# Substitutions in an antibody Fv against a KaiB domain-containing protein

The starting design was an antibody Fv modelled against a KaiB domain-containing protein from Vulcanisaeta. Every structure and outcome here was predicted, and none was measured.

Target sequence: MAKIMIIITSKWDYLKDQLDALCTQVLKAGINCEIKSYDEPEAMKFIIRYGINNGMVRIPQIYIIDNDKVRQVKYRVTNDLKLVIDDFNNPNQ

Starting design: VH: QVQLVQSGAEVKKPGASVKVSCKASGYIFLTHVLNWVRQAPRQGLEWMGMINPYKGRTRYAQKFKDRVTMTRDTSTSTVYMELSSLRSEDTAVYYCARNLFFNSEDNSSYWGQGTLVTVSS VL: DIVMTQTPLSLSVTPGQPASISCRSSESSDHSDLRPLLYWYLHKPGQPPQLLIYLLSYRASGVPDRFSGSGSGTDFTLKISRVEAEDVGVYYCMQNLEDRFTFGGGTKVEIK

Backbone model:
């Protein structure tokens, strides 16, 4: 069974290069990865269904689809603007 | 508190240029795009363009593409909008704004106080 | 660029009565499927514009539920179910297409 990561971002996202690198890393680990712009129809469906929090949309959004289950991946950004994903390698989260 | 503080009012003659500043504070400057929007007297709001402070990339409305330049200074957390070849119809209040179409952390859009630019002979 | 046409140009409304504001995009329904990247702003004199509705129909934080947005294709509507004195101002639709933003011409709402 193949997992797929969906990354929703913008060409204007300050994290864009790190998200590209994440997608490359995930592919090397055997997980499919797609980066989508927020304004693509499929990405907008994810945002509307999963990615609106109390009236506004936060970018980026990261999802893993596994056996038709969708999980949003939590991340943080350090003070020097580094993307950190603490639970990326946990298959059950 | 997120704040956007703009430079003061300007009076210019036709054919001159104006450079308006917008100093950002209360957040990490590099993390959000800043927009420029203007409003002429008795007119609606008009988007002029935006700048990404991280790499300095810009996107301009087609109407202003040949006359507008947006820049930033990361050491002072300040963006600039320069409009050249001024005409009387460029008389307007000019605003800088964050979060016109999405945010990163909150549900607010943030606007500077506005800068009146008057173009008259 | 897209042209956003708002109607009416002004409304004079008895307090407590509904109001409806229309916004039409010059782009046909056969064009990009970037709908519903549509927003509504309220601009009160002496204040910065305030976001009311994002992504066609979602209320921004702190916006009362008497405001609702809807639409499809090129035709969009903002409704105020019961207009209150604090709702006075100029309402703007705004569309985001390919990271270019276009405001409508505005609709002035006044209390009769």
């Amino acid at each position: 069974m193949a997992k797929i990561m969906i990354i929703i971002t913008s060409k204007w996202d300050y994290l864009k290069d790190q998200l590209d690198a994440l997608c490359t890393q995930v592919l090397k680990a055997g997980i499919n990865c797609e980066i989508k712009s927020y304004d693509e129809p499929e990405a907008m469906k994810f945002i509307i269904r999963y990615g609106i929090n109390n009236g506004m949309v936060r970018i980026p959004q990261i999802y893993i689809i596994d056996n038709d289950k969708v999980r949003q991946v939590k991340y943080r950004v350090t003070n020097d603007l580094k993307l950190v994903i603490d639970d990326f390698n946990n298959p059950n989260q | 508190q997120v704040q956007l503080v703009q430079s003061g009012a300007e009076v210019k003659k036709p054919g001159a240029s104006v450079k308006v500043s917008c100093k950002a504070s209360g957040y990490i400057f590099l993390t959000h795009v800043l927009n420029w929007v203007r409003q002429a007297p008795r007119q609606g709001l008009e988007w002029m363009g935006m700048i990404n402070p991280y790499k300095g990339r810009t996107r301009y409305a087609q109407k202003f593409k040949d006359r507008v330049t947006m820049t930033r200074d990361t050491s002072t957390s300040t963006v600039y909008m320069e409009l050249s070849s001024l005409r009387s119809e460029d008389t307007a209040v000019y605003y800088c704004a964050r979060n016109l179409f999405f945010n990163s952390e909150d549900n607010s859009s943030y606007w500077g106080q506005g800068t009146l630019v008057t173009v008259s002979s | 660029d897209i042209v956003m046409t708002q109607t009416p140009l002004s409304l004079s409304v008895t307090p407590g009565q509904p109001a409806s504001i229309s916004c039409r995009s010059s782009e046909s329904s056969d064009h990009s499927d970037l709908r519903p990247l549509l927003y509504w702003y309220l601009h009160k004199p002496g204040q910065p514009p305030q976001l009311l509705i994002y992504l066609l129909s979602y209320r921004a934080s702190g916006v009362p539920d008497r405001f609702s947005g809807s639409g499809s294709g090129t035709d969009f509507t903002l409704k105020i179910s019961r207009v209150e004195a604090e709702d006075v101002g100029v309402y703007y639709c705004m569309q985001n297409l390919e990271d270019r933003f276009t405001f409508g011409g505005g609709t002035k709402v006044e209390i009769k």

Numbering is sequential along each chain. H: and L: mark the binder's heavy and light chains, and unprefixed residues belong to the target.

CDR-H2 gathered around the target's Trp12, with H:Tyr54 against Tyr14 and Leu81 and H:Lys55 in a salt bridge with Asp17. From CDR-H3, H:Phe102 lay against Tyr38, Val57 and Ile59. The light chain covered the helical residues Met44 and Ile48, while L:Asn96 and L:Asp99 hydrogen-bonded to Tyr38. This design was the first baseline.

## Round 1: H:Thr31Met/L:Tyr54Leu

The first round took up H:Thr31Met/L:Tyr54Leu, which left predicted binding about the same. In CDR-H1, methionine kept threonine's contact with Tyr14 and reached Val77 and Leu81, although H:Ile28 lost Leu81. In the light framework, leucine gave up tyrosine's contact with Ile52 and its hydrogen bond to the Gly55 backbone. Gains and losses may have cancelled, and the baseline stood.

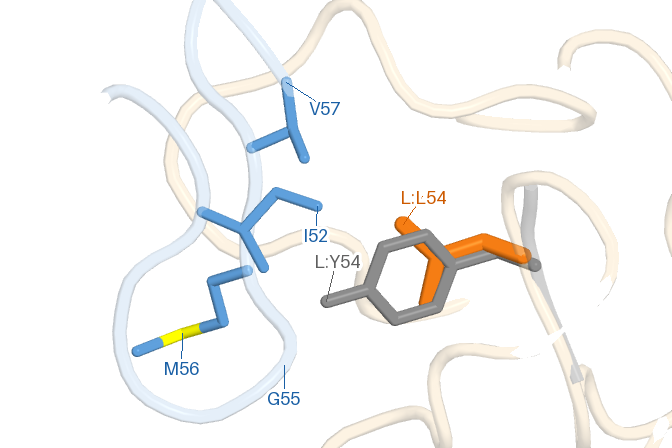
L:Tyr54Leu, with the old side chain gray, the new one orange, and target residues Ile52, Gly55, Met56 and Val57 blue. The close-ups each come from a single predicted structure, whose polar contacts are dashed; some don't hold up in repeat predictions, and the text doesn't count them.

## Round 2: H:Met50Tyr/H:Asn107Ile

Introduced into the binder, H:Met50Tyr/H:Asn107Ile severely compromised predicted affinity and was dropped. H:Met50 in CDR-H2 had rested against Trp12, and H:Asn107 in CDR-H3 against Met56. The variant could not be placed reliably on the target, so its contacts were unknown. A rigid ring might have crowded Trp12, but either substitution could have been responsible.

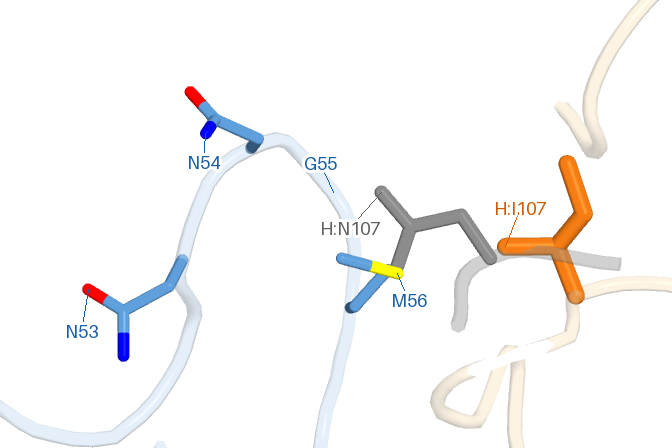
H:Asn107Ile with target residues Asn53, Asn54, Gly55 and Met56.

## Round 3: H:Arg59Trp/H:Asn107Gln

Predicted affinity for H:Arg59Trp/H:Asn107Gln went down. In CDR-H2, tryptophan kept arginine's contact with Trp12 and added Lys11, while glutamine stayed on Met56 and hydrogen-bonded to the backbone of Asn54 and Gly55. However, Trp12 lost its packing with H:Arg57 and its hydrogen bond with L:Asp99, which now paired with Lys11. The disturbance around Trp12 may have outweighed the additions, and neither substitution was kept.

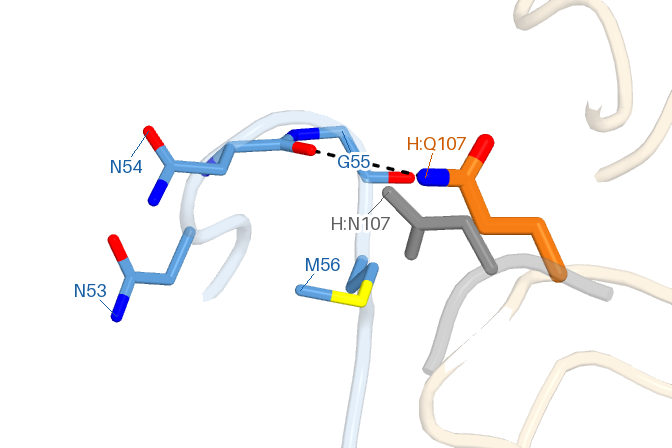
H:Asn107Gln with target residues Asn53, Asn54, Gly55 and Met56.

## Round 4: H:Thr31Ser/H:Phe102Pro

Evaluated H:Thr31Ser/H:Phe102Pro. Predicted verdict: a large loss. The old side chains had touched Tyr14 and the Tyr38, Val57 and Ile59 patch, respectively, and no dependable arrangement emerged for the variant. Proline removes the aromatic ring and restricts the backbone, making it the likelier cause, though it was not tried alone. The baseline stayed.

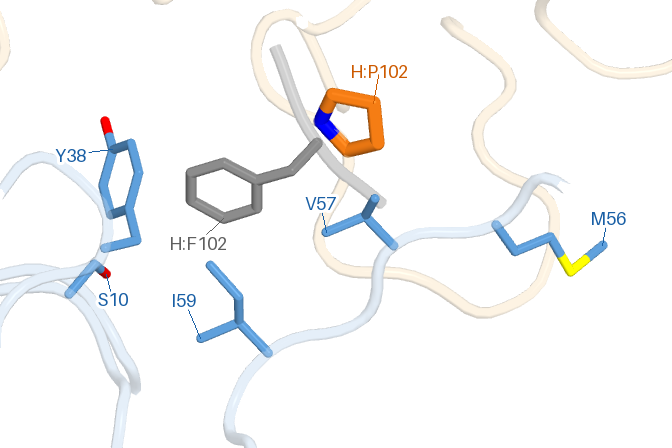
H:Phe102Pro with target residues Ser10, Tyr38, Met56, Val57 and Ile59.

## Round 5: H:Met50Val

The computed call on H:Met50Val was worse, so methionine stayed. Valine still touched Trp12, but L:Asp99 lost its hydrogen bond to Tyr38, and a new bond from H:Asn107 to the Gly55 backbone did not compensate. Together with the tyrosine variant, this suggested that a flexible, unbranched side chain fitted best here.

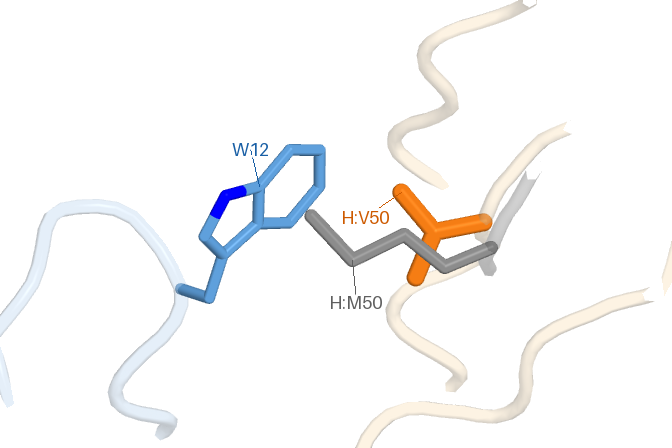
H:Met50Val beside the target's Trp12.

## Round 6: L:Asp30Gln/L:Glu98Lys

If tested, L:Asp30Gln/L:Glu98Lys was expected to come out ahead of the baseline. Neither aspartate nor glutamine at L:30 in CDR-L1 held a lasting target contact, and both glutamate and lysine at L:98 in CDR-L3 only grazed Asp39. Elsewhere, L:Arg35 gained packing with Ile48, and H:Asn107 bonded to the Gly55 backbone.

Direct contacts explained little. Removing negative charge and adding a lysine plausibly suited the acidic Asp39 and Glu40, since charges interact without touching. The pair entered the baseline together.

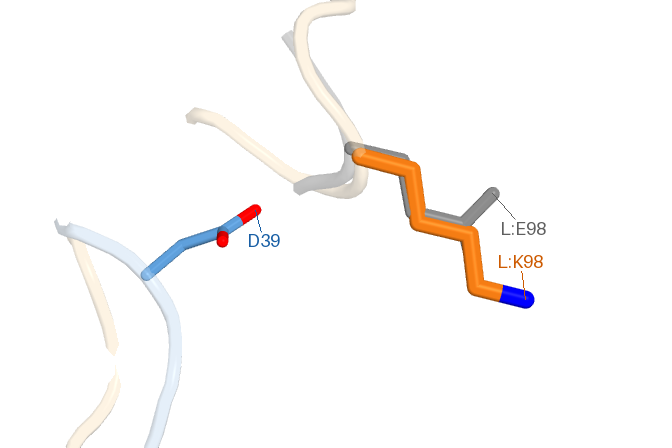
L:Glu98Lys beside the target's Asp39.

## Round 7: H:Phe101Val/L:Tyr58Trp

Next came H:Phe101Val/L:Tyr58Trp, which greatly worsened modelled binding and was set aside. H:Phe101 in CDR-H3 had leaned on Tyr38, and L:Tyr58 in CDR-L2 on Ile48 and Ile52. The variant's position was too uncertain to read contacts from. Lost aromatic packing, added bulk near the helix, or both could have contributed.

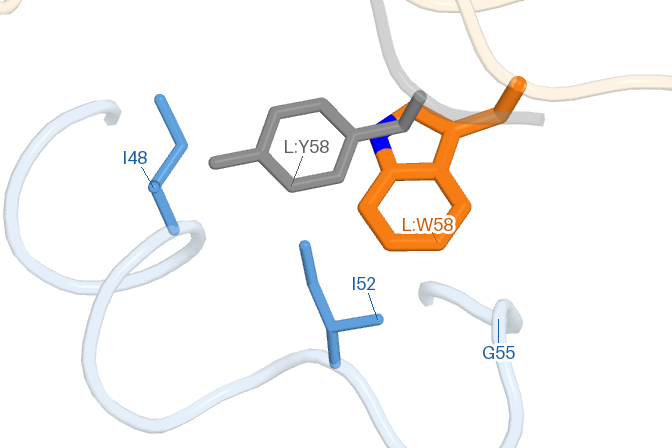
L:Tyr58Trp with target residues Ile48, Ile52 and Gly55.

## Round 8: H:Asn103Gly/H:Ser104Thr

Placed in CDR-H3, H:Asn103Gly/H:Ser104Thr improved predicted affinity and was carried forward. Asparagine had rested against Ile59, whereas glycine only brushed Val57. The faint contacts at H:104 shifted from Val57 and Arg58 to Gly55, Met56 and Val57, and H:Asn107 lost its bond to Gly55.

These contacts did not account for the gain. Glycine allows backbone angles that other residues resist and may have eased the loop's fit, but its effect was not separated from threonine's.

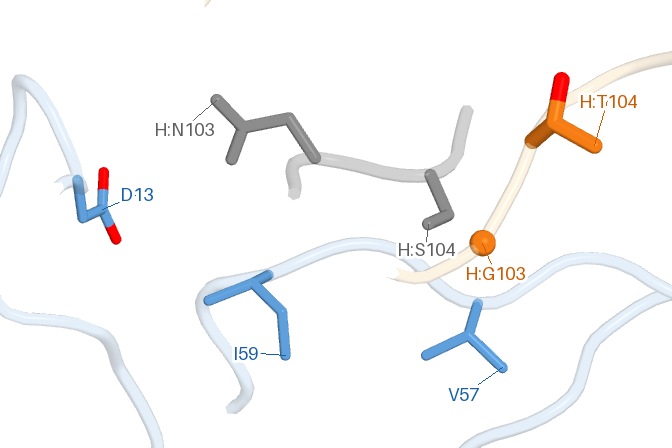
H:Asn103Gly/H:Ser104Thr with target residues Asp13, Val57 and Ile59.

## Round 9: L:Leu37Trp

Predicted affinity for L:Leu37Trp fell, and leucine was retained. This CDR-L1 position had touched Tyr38 and Met44; tryptophan kept both and reached Ile47 and Val57. The wider contact did not explain the loss, although the large ring may have crowded a patch that H:Phe102 already occupied.

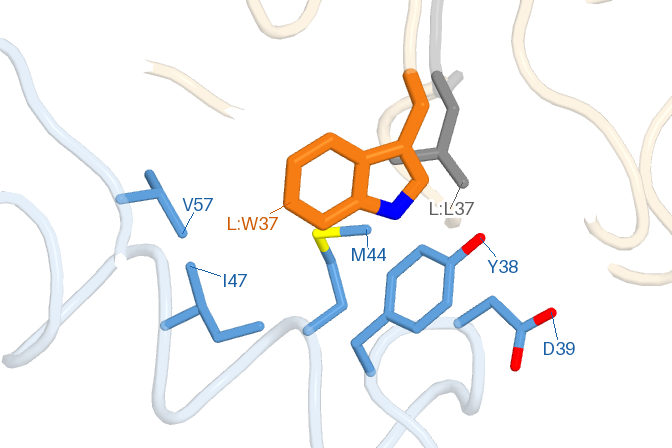
L:Leu37Trp with target residues Tyr38, Asp39, Met44, Ile47 and Val57.

## Round 10: H:Tyr54Val

Evaluated H:Tyr54Val. Predicted verdict: a loss. Valine preserved this CDR-H2 position's contact with Tyr14, while elsewhere H:Phe101 lost Trp12 and L:Leu34 gained Asp39. A short, branched side chain probably covered Tyr14 less well than an aromatic ring did. Tyrosine remained in the baseline.

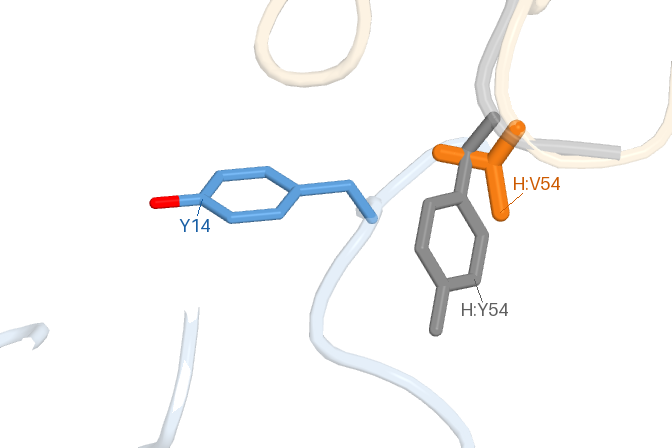
H:Tyr54Val beside the target's Tyr14.

## Round 11: H:Tyr54Lys/H:Arg57Lys

For H:Tyr54Lys/H:Arg57Lys, the computed call was far worse, and the pair was discarded. The lysines still met Tyr14 and Trp12, respectively, and H:57 no longer held a positive charge close to Lys11. Tyrosine and arginine both offer flat groups that can lie against aromatic rings, so losing those surfaces may have cost more than any relief from repulsion.

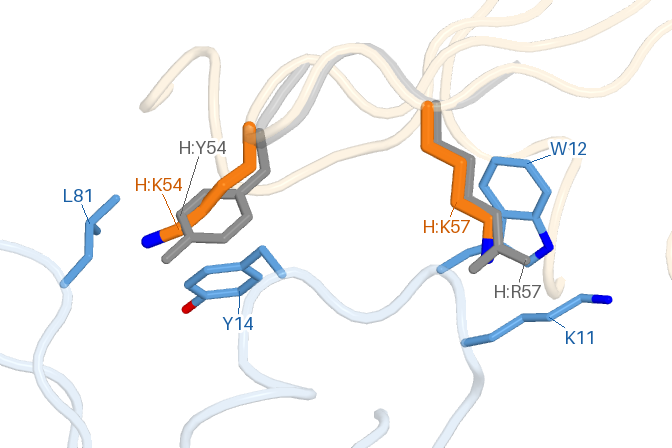
H:Tyr54Lys/H:Arg57Lys with target residues Lys11, Trp12, Tyr14 and Leu81.

## Round 12: L:Tyr54Phe/L:Leu55Asp

In a test, L:Tyr54Phe/L:Leu55Asp would be expected to finish far behind the baseline. Phenylalanine, lacking the hydroxyl, lost the hydrogen bond to the Gly55 backbone and touched Ile52 instead. Aspartate replaced leucine against Met44, putting a CDR-L2 charge on a nonpolar surface, where shedding water was probably costly. Packing elsewhere with Trp12, Pro41 and Ile48 was also lost. Neither substitution was kept.

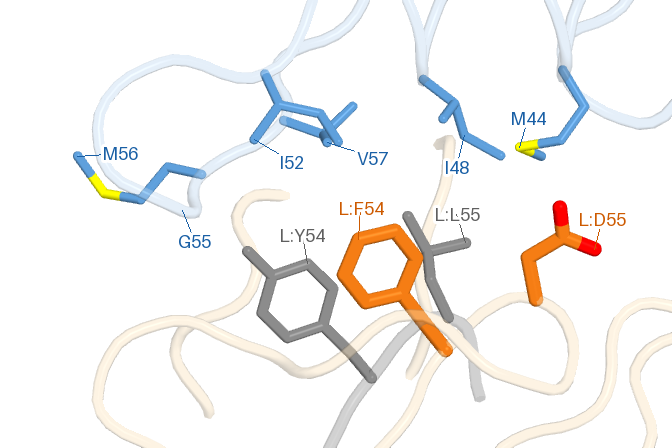
L:Tyr54Phe/L:Leu55Asp with target residues including Met44, Ile48, Ile52 and Gly55.

## Round 13: H:Phe101Met/H:Phe102Ser

This round considered H:Phe101Met/H:Phe102Ser, which weakened predicted binding. Methionine held on to Tyr38 but lost Ser10 and Trp12. H:Phe102 had spanned Tyr38, Met44, Ile47, Val57 and Ile59, whereas serine made no persistent contact. The small polar residue presumably left this hydrophobic patch uncovered, though both changes removed packing. Both phenylalanines stayed.

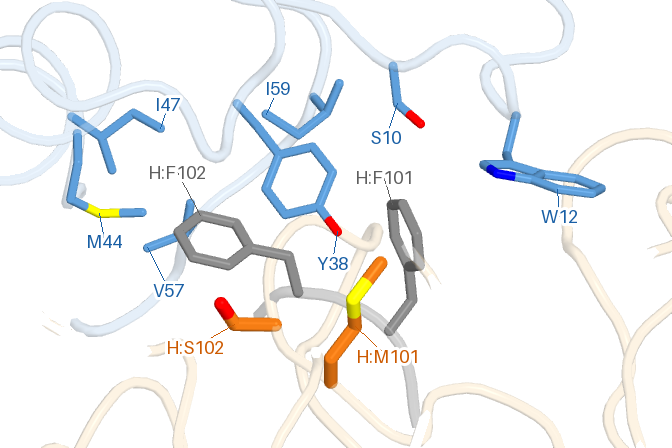
H:Phe101Met/H:Phe102Ser with target residues including Trp12, Tyr38, Met44, Val57 and Ile59.

## Round 14: H:Thr58Trp/H:Arg59Tyr

Introduced into CDR-H2, H:Thr58Trp/H:Arg59Tyr sharply reduced modelled affinity and was not adopted. Threonine had skimmed Trp12, and its bulky replacement found no stable partner on the target. Tyrosine kept arginine's contact with Trp12 and removed a like charge near Lys11, which formed a salt bridge with L:Asp99. Yet H:Arg57 came away from Trp12, as in round 3, suggesting that aromatic bulk here disrupted neighbouring packing.

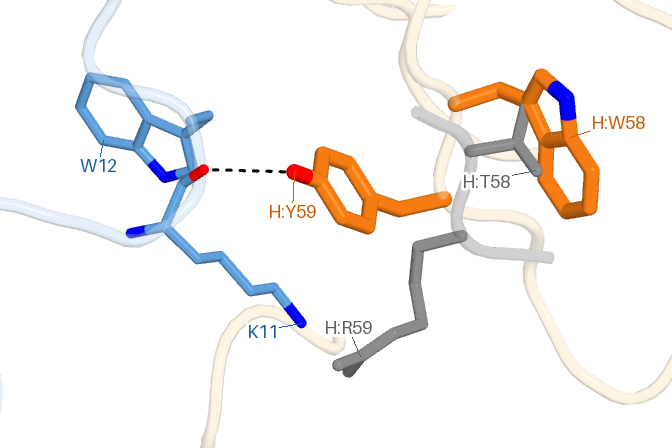
H:Thr58Trp/H:Arg59Tyr with target residues Lys11 and Trp12.

## Round 15: H:Asn52Gln

Predicted affinity for H:Asn52Gln went up, and the variant became the baseline. Both amides, at this CDR-H2 position, lay against Trp12 and hydrogen-bonded to its backbone, so the contacts alone gave no explanation. Glutamine's extra methylene may have allowed the same bond with more relaxed geometry.

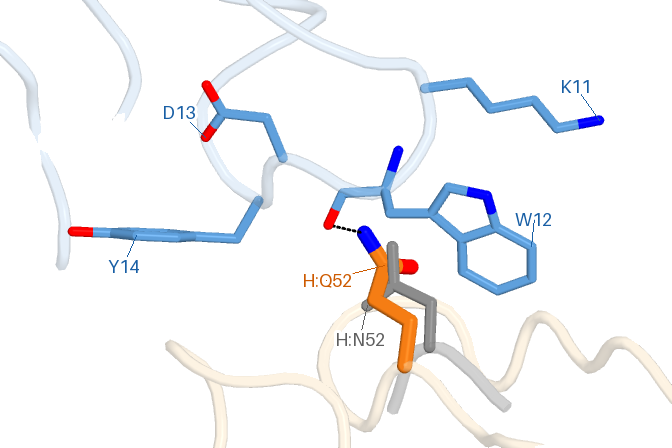
H:Asn52Gln with target residues Lys11, Trp12, Asp13 and Tyr14.

## The resulting design

The best design of the series carried H:Asn52Gln/H:Asn103Gly/H:Ser104Thr and L:Asp30Gln/L:Glu98Lys. Its predicted binding ranked far above that of the start, and its interface was modelled with confidence.

Final design: VH: QVQLVQSGAEVKKPGASVKVSCKASGYIFLTHVLNWVRQAPRQGLEWMGMIQPYKGRTRYAQKFKDRVTMTRDTSTSTVYMELSSLRSEDTAVYYCARNLFFGTEDNSSYWGQGTLVTVSS VL: DIVMTQTPLSLSVTPGQPASISCRSSESSQHSDLRPLLYWYLHKPGQPPQLLIYLLSYRASGVPDRFSGSGSGTDFTLKISRVEAEDVGVYYCMQNLKDRFTFGGGTKVEIK

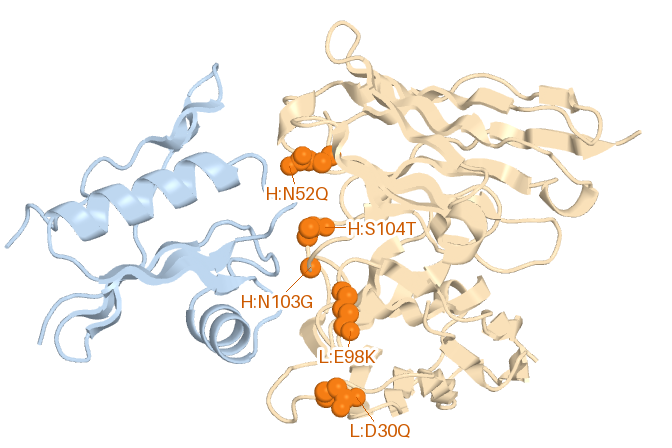
The whole final complex, with the target pale blue, the binder pale orange, and side chains that differ from the start as orange spheres.

## What this target wants from a binder

Around Trp12, the predictions favored flexible methionine at H:50, glutamine at H:52 bonding to the backbone, and arginines at H:57 and H:59 despite nearby Lys11. Against Tyr14, they preferred an aromatic ring at H:54.

At Tyr38 and the adjoining hydrophobic patch, they favored phenylalanines at H:101 and H:102, supported by hydrogen bonds from L:Asn96 and L:Asp99. Glycine and threonine were preferred as a pair at H:103 and H:104, and in the final model the glycine bonded backbone to backbone with Val57. The favored light chain kept a tyrosine at L:54 for Gly55 and a nonpolar L:55 for Met44, and carried less negative charge across L:30 and L:98.

The predictions argued against shrinking the interface aromatics, setting a charge against Met44, and placing large rings at L:37, H:50 or H:59, although much of that evidence came from paired substitutions. Extra contacts alone did not reliably improve predicted binding, and the variants that advanced left the aromatic side chains in place.